# Designing a nanobody against a viral ACB domain-containing protein

The target is an ACB domain-containing protein from a viral metagenome.

Target sequence: MELNLEQQFQDYVALIKTKDPLPSDSDLLILYGLYKQSTQGDCNTPQPWSIQLAARARWDAWYKNYGMDRNVAMEKYIEKVNELMDEQNGGQ

Starting nanobody, numbered sequentially along the chain: EVKLVESGGGLVQPGGSLRLSCAASGSKYKFVLMGWYRQTPGKQRDLVADISYSGSINYGDSVKGRFTISRDNTKNTVYLQMNSLKPEDTAVYYCYGWLIDSEDYWGQGTQVTVSS

Modelled complex:
Amino acid sequence: MELNLEQQFQDYVALIKTKDPLPSDSDLLILYGLYKQSTQGDCNTPQPWSIQLAARARWDAWYKNYGMDRNVAMEKYIEKVNELMDEQNGGQ
Amino acid sequence: EVKLVESGGGLVQPGGSLRLSCAASGSKYKFVLMGWYRQTPGKQRDLVADISYSGSINYGDSVKGRFTISRDNTKNTVYLQMNSLKPEDTAVYYCYGWLIDSEDYWGQGTQVTVSS
Repeated sequence: MELNLEQQFQDYVALIKTKDPLPSDSDLLILYGLYKQSTQGDCNTPQPWSIQLAARARWDAWYKNYGMDRNVAMEKYIEKVNELMDEQNGGQ
Repeated sequence: EVKLVESGGGLVQPGGSLRLSCAASGSKYKFVLMGWYRQTPGKQRDLVADISYSGSINYGDSVKGRFTISRDNTKNTVYLQMNSLKPEDTAVYYCYGWLIDSEDYWGQGTQVTVSS
């Protein structure tokens, strides 16, 4: 059960790489946050002090999922990728 | 294996110009974000500039108006045009990139020295 979900998650990580065009900046941050929660759990690094938009935005996207179970994060990642790939197919 | 390869560093007099380039190799996938950080001994790496795939640009305050970042999405390459260089711009400049599914990628760095 857990191995099956993990494998499905990794398959979807590979799948989103094929998307052209790339998802929007906001969707990319959602995917990043769910990916980090899925692979590393709760955010465990200090919030960046500098106004480095990308580093701060990614940290915030990860921290937003604080407390989320890893399996739930994997499921949400898969759902988000499906949503984005459906937009690609449905927009044909 | 994904690698970022910098070029264009060197020694230049104050007021001079340099153009840095960084090409990604080993990746079929596009970088969400590419950019440049710089570091002097004993200090943290500071953002110089970054540019998203969609073209959104951010500059560090100390380089705004003097440096221009651009990217070629078809070549996975980012450029930094550095004008009106000052001694305080002396640093190791690191290429930086973020792919959609992974951690940050860093180049090995290129030395820029601004001195008389």

Every structure and binding outcome here comes from computation rather than experiment.

## I100W

What happens when tryptophan replaces Ile100 in the nanobody's CDR3?

Result: The replacement is predicted to be neutral, so the starting design remains the current lead. Isoleucine rests against target Ile16, Lys17, Pro23 and Leu28. Tryptophan keeps these neighbors and reaches Leu22 too, but this largely hydrophobic patch seems adequately filled by the smaller residue.

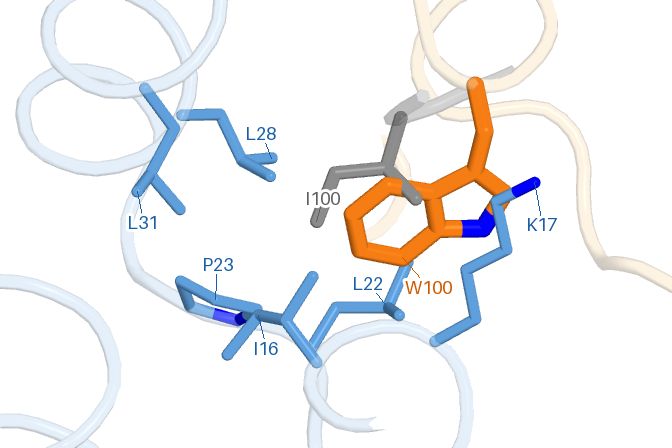
I100W beside target Ile16, Lys17, Leu22, Pro23 and Leu28, with the old side chain gray, the new one orange and target residues blue. Throughout, dashed lines are the polar contacts of just the one model drawn; some don't hold up in repeat predictions, and the text doesn't count them.

## S54H

How does histidine compare with Ser54 in CDR2?

Result: The candidate is predicted to bind more tightly and becomes the current lead. Serine only grazes target Asp25. Histidine lies along Pro23, Ser24 and Asp25 and hydrogen-bonds to the backbone of Leu22 and Pro23, while binder Ser52 gains a hydrogen bond to Asp25. A polar ring probably suits this target loop because it can both cover the surface and satisfy exposed backbone groups.

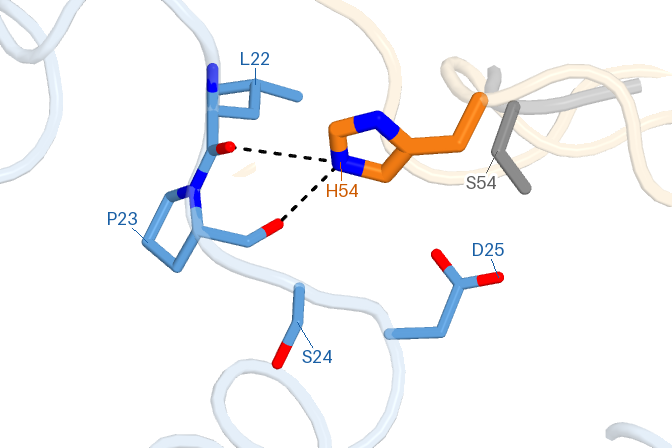
S54H with target Leu22, Pro23, Ser24 and Asp25.

## Y96V

What does valine do in place of Tyr96, at the base of CDR3?

Result: It scores level with the current lead and is not kept. Tyrosine hydrogen-bonds to target Arg58, whereas valine finds no steady partner. Binder Asp104 also loses its salt bridge to Arg58, while binder Asp101 gains contact with target Tyr35. These contacts do not readily explain why the losses cost so little.

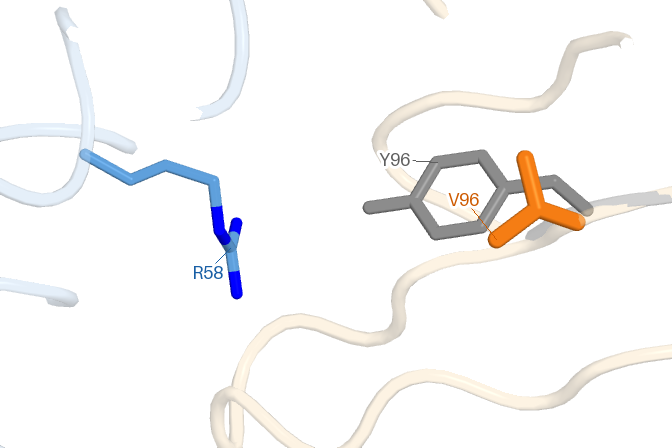
Y96V with target Arg58.

## L33D

How does an acid fare in place of Leu33 in CDR1?

Result: Predicted binding is essentially unchanged, and leucine stays. It sits at the fringe of target Ala54, while aspartate forms a salt bridge with target Arg58. That arginine already pairs with binder Asp104, so another acid may have little to add.

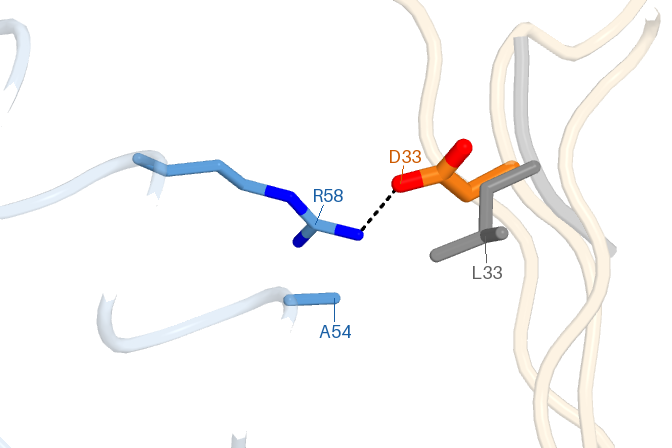
L33D with target Ala54 and Arg58.

## D104E

What comes of lengthening CDR3's Asp104 to glutamate?

Result: The candidate scores far above the current lead and takes its place. Both acids form a salt bridge with target Arg58. The new contacts appear elsewhere: binder Asp101 meets target Tyr35 and hydrogen-bonds to Tyr77, and binder Tyr29 reaches target Thr18. The extra methylene plausibly lets CDR3 hold the arginine while settling more comfortably against the helices.

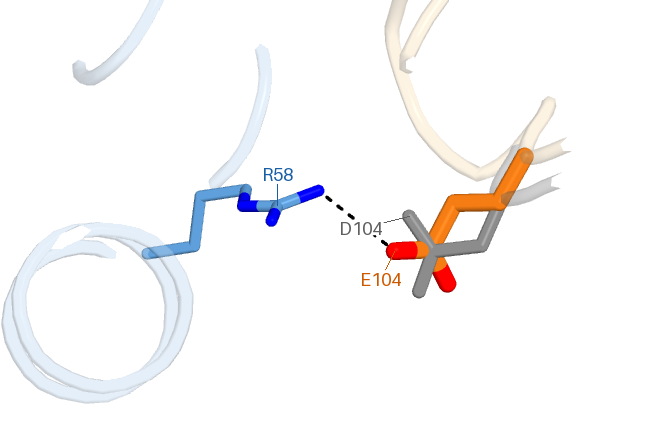
D104E with target Arg58.

## S52R

What is the effect of arginine at Ser52 in CDR2?

Result: Binding is predicted to be much weaker, and the replacement is dropped. Serine hydrogen-bonds to target Asp25. Despite its complementary charge, arginine only skims Asp25 and Ala54, and binder Asp101 loses its hold on target Tyr77. The long side chain probably fits poorly where a short hydroxyl already reaches its partner.

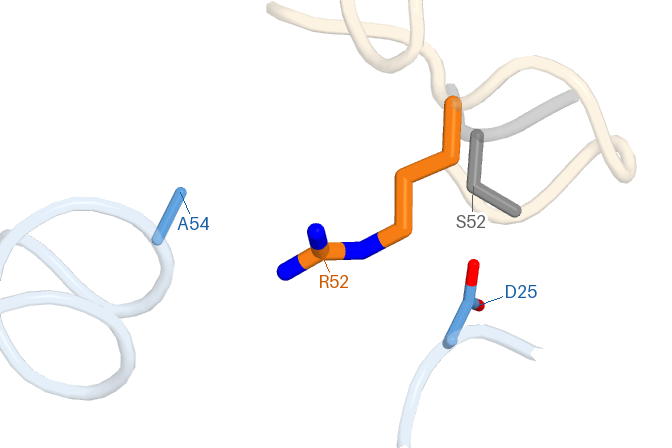
S52R with target Asp25 and Ala54.

## V32S and D101N

How do serine at CDR1's Val32 and asparagine at CDR3's Asp101 perform together?

Result: The pair is predicted to be beneficial, and both enter the current lead. Serine touches target Leu28 as valine does, and asparagine preserves the contacts with target Tyr35 and Tyr77, including the Tyr77 hydrogen bond. Binder Lys30 now meets target Leu22, and binder Trp98 reaches Leu28. This candidate alone cannot apportion the credit.

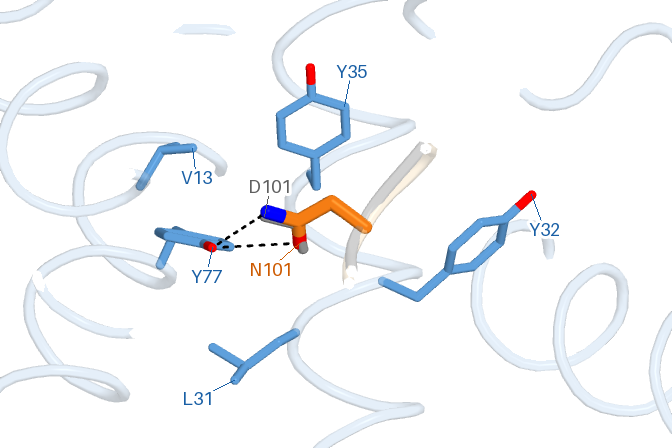
D101N with target Val13, Leu31, Tyr32, Tyr35 and Tyr77.

## S32V and H54S

What if binder positions 32 and 54 return to their starting residues?

Result: This candidate scores far below the current lead, which keeps Ser32 and His54. Valine still touches target Leu28. Ser54 hydrogen-bonds to target Asp25 but gives up histidine's backbone bonds and its coverage of the loop, and binder Ser52 loses its own bond to Asp25. The earlier gain from S54H makes histidine's removal a likely contributor, though valine may share the cost.

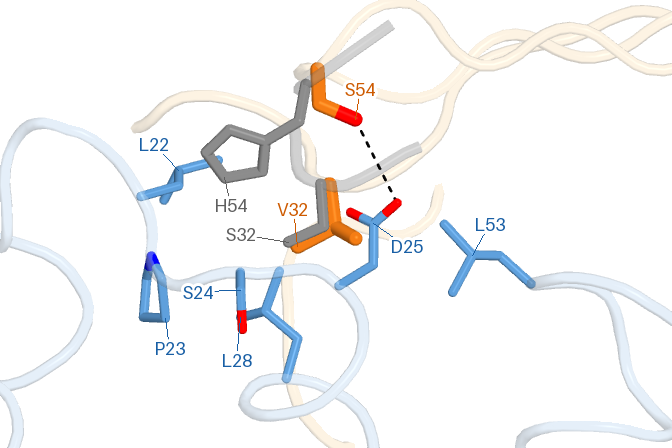
H54S and S32V with target Leu22, Pro23, Ser24, Asp25, Leu28 and Leu53.

## K30V

How does valine compare with Lys30 in CDR1?

Result: The two score about the same, and lysine is retained. Either side chain leans against target Leu22. Lysine's hydrocarbon stem and valine's branches presumably offer similar nonpolar contact, with the charge contributing little.

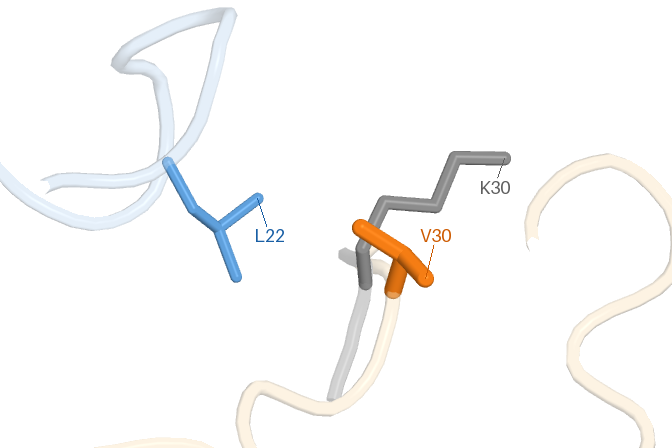
K30V with target Leu22.

## W98V

What follows when valine takes over from Trp98 in CDR3?

Result: The replacement is predicted to be strongly deleterious and is discarded. Tryptophan spans target Leu28, Tyr32 and Arg58, while valine hardly reaches Tyr32. The nanobody shifts on the target, and binder Tyr96 loses its hydrogen bond to Arg58. The broad indole ring appears to anchor the pose in a way a small hydrophobe cannot.

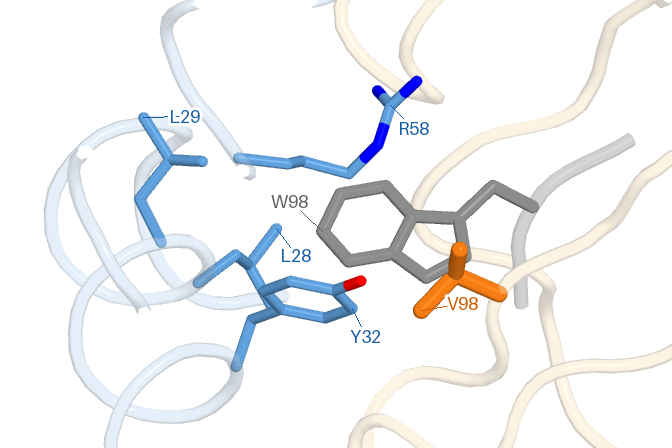
W98V with target Leu28, Leu29, Tyr32 and Arg58.

## Y29R

What does arginine do at Tyr29 in CDR1?

Result: It is predicted to be neutral and is not carried forward. Like tyrosine, arginine lies against target Lys17, although it brings a like charge close. Its flexible stem may preserve enough contact, and a newly formed contact between framework Leu47 and target Leu53 may help offset any repulsion.

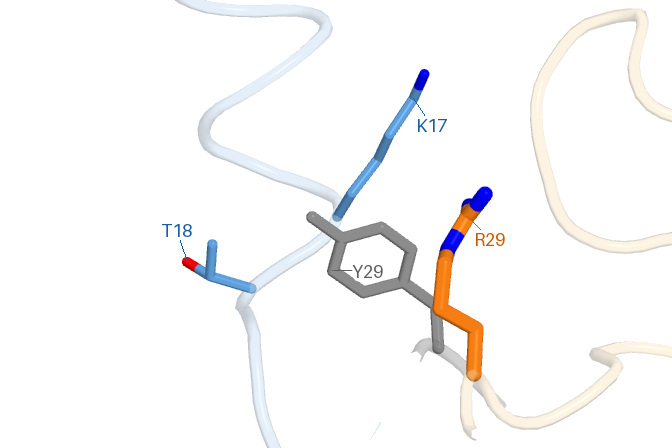
Y29R with target Lys17 and Thr18.

## N101D

What happens if CDR3's Asn101 alone reverts to aspartate?

Result: The candidate is predicted to bind far more weakly, so asparagine stays. Aspartate keeps the hydrogen bond to target Tyr77 but trades contact with Tyr35 for Leu31. The side chains are nearly the same size, which points to charge: a carboxylate is probably costly to tuck among aromatic and aliphatic residues. This supports a role for D101N in the earlier paired gain.

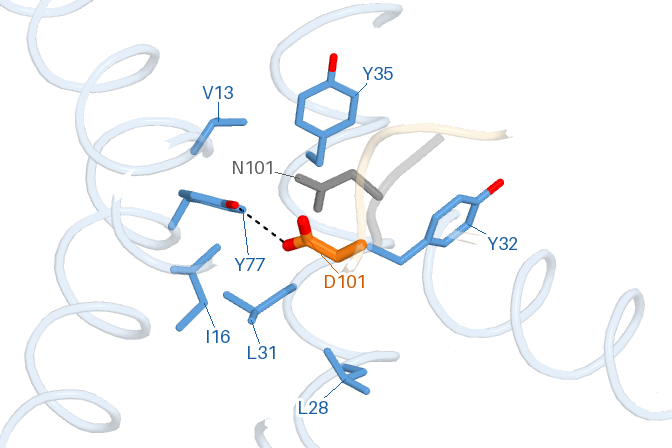
N101D with target Val13, Ile16, Leu28, Leu31, Tyr32, Tyr35 and Tyr77.

## Y29E and H54R

How does glutamate at CDR1's Tyr29 combine with arginine at CDR2's His54?

Result: Together they score far below the current lead, and neither is kept. Glutamate adds a salt bridge to target Lys17. Arginine retains the backbone bond to target Leu22, but loses histidine's contacts with Pro23 and Asp25 and approaches the positive Lys19. Binder Ser32 and Trp98 also leave target Leu28. A poorer fit on the loop is a plausible cause, but neither replacement is tested alone.

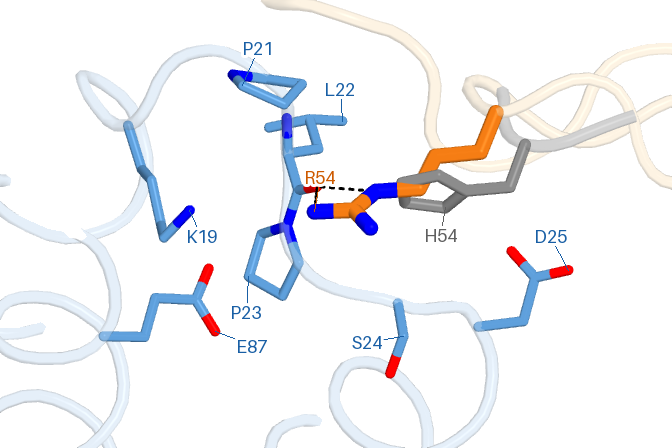
H54R with target Lys19, Leu22, Pro23, Ser24 and Asp25.

## S56Y

How does tyrosine fare at Ser56 in CDR2?

Result: Predicted binding holds steady, and serine remains. Its hydrogen bond to target Asp25 gives way to a tyrosine resting against the same residue. The added surface contact may roughly repay the lost bond.

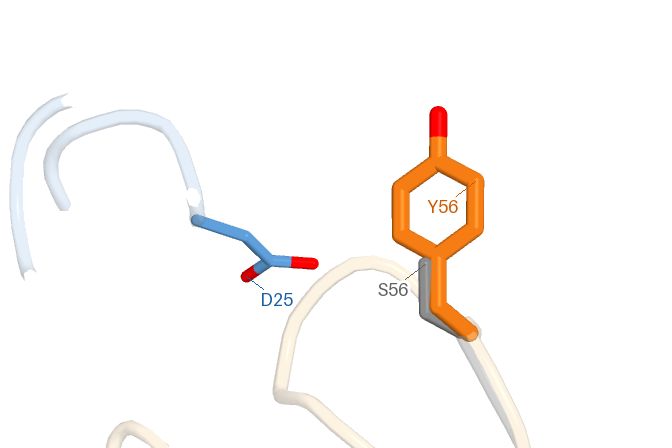
S56Y with target Asp25.

## F31R and S32N

What do arginine at Phe31 and asparagine at Ser32 do to CDR1?

Result: The combination is predicted to be strongly deleterious and is set aside. Position 31 stays at the edge of target Leu22, and position 32 still meets Leu28. However, binder Lys30 loses contact with Leu22, and binder His54 with target Asp25. Either replacement could be disturbing how the binder's loops sit.

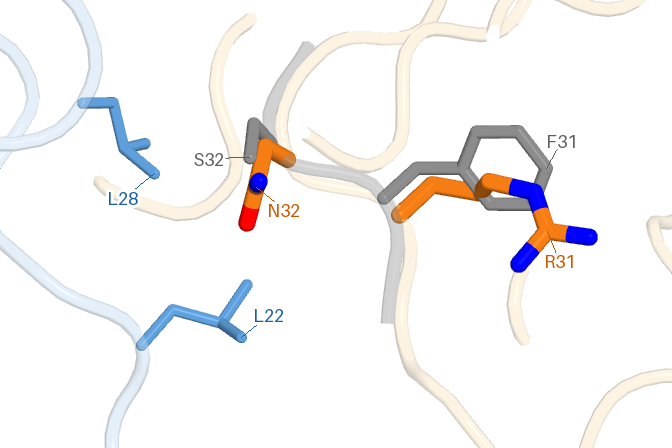
F31R and S32N with target Leu22 and Leu28.

## Y53N

What is the effect of asparagine at Tyr53 in CDR2?

Result: The candidate scores on a par with the current lead, which stays as it is. Asparagine touches target Leu22 as tyrosine does, and binder Lys30 gains a salt bridge to target Asp20. An aromatic ring seems dispensable here.

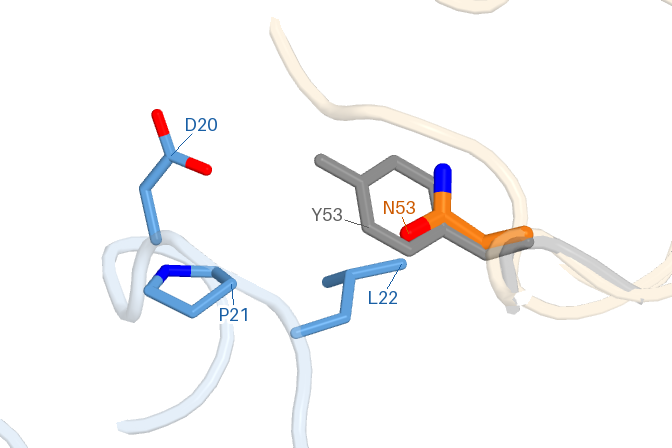
Y53N with target Asp20, Pro21 and Leu22.

## Y53R

And how does arginine fare at Tyr53?

Result: It is predicted to bind much more weakly, so tyrosine is kept. Arginine also touches target Leu22, but the neighboring contacts suffer: binder Lys30 leaves Leu22, His54 loses its bond to that residue's backbone, and Ser32 leaves target Leu28. Since both tyrosine and asparagine are tolerated, arginine's charge or long reach may be what unsettles the region.

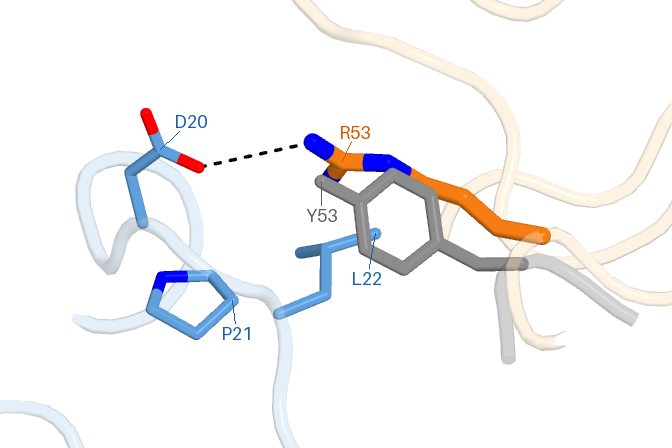
Y53R with target Asp20, Pro21 and Leu22.

## L33T and Y96F

What results from pairing threonine at CDR1's Leu33 with phenylalanine at CDR3's Tyr96?

Result: The candidate scores far below the current lead and is not adopted. Threonine loses leucine's glancing contact with target Ala54 and Arg58, and phenylalanine lacks the hydroxyl that bonds to Arg58. Binder Glu104 loses its salt bridge too, and binder Trp98 leaves target Leu28 and Tyr32 while gaining Ala54. Each position tolerated a different replacement in an earlier lead, so the cost may reflect this wider disruption rather than the missing hydroxyl alone.

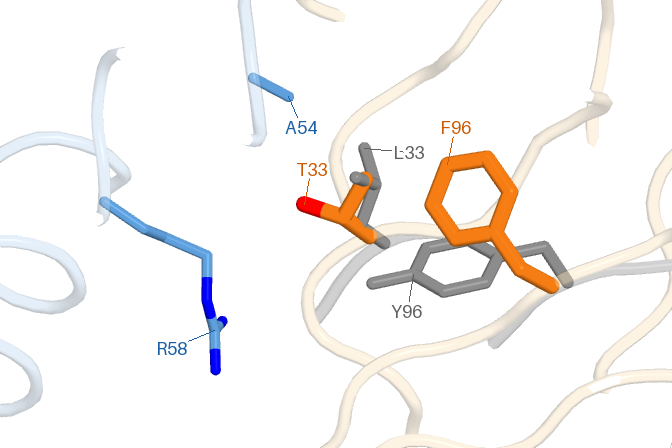
L33T and Y96F with target Ala54 and Arg58.

## The final design

The best design carries V32S, S54H, D101N and D104E. It is predicted to bind far more tightly than the starting nanobody, with a confidently modelled interface.

Final sequence: EVKLVESGGGLVQPGGSLRLSCAASGSKYKFSLMGWYRQTPGKQRDLVADISYHGSINYGDSVKGRFTISRDNTKNTVYLQMNSLKPEDTAVYYCYGWLINSEEYWGQGTQVTVSS

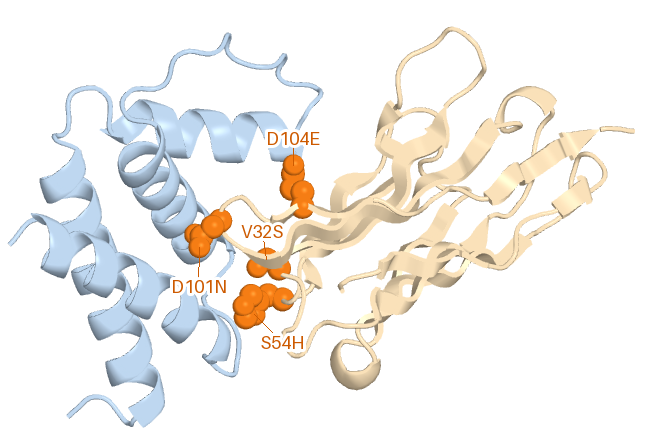
The whole final complex, with the target pale blue, the binder pale orange and side chains that differ from the start as orange spheres.

## What this target wants from a binder

Against the target's helices, the predictions favor a CDR3 with a large aromatic at 98 to span Leu28, Tyr32 and Arg58, and a hydrophobe at 100 beside Ile16 and Lys17. They prefer neutral asparagine to aspartate at 101, next to target Tyr35 and Tyr77. At 104, glutamate is favored over aspartate as the partner for target Arg58. Binder Glu103 pairs with target Lys17 in the final model, though it is never varied.

Along the target's Leu22 to Asp25 stretch, they favor histidine at binder position 54 for backbone hydrogen bonds and a small serine at 52 for Asp25. Ser32 accompanies a gain but is never isolated. Binder positions 29, 30 and 56 each accept quite different chemistry, and 53 accepts a neutral amide.

The predictions argue against shrinking Trp98 to valine, putting an acid at 101, or placing arginine at 52 or 53. They also caution against trusting charge pairing alone: a new salt bridge to target Arg58 from position 33 brings no predicted gain, while lengthening the acid already paired with it brings a large one.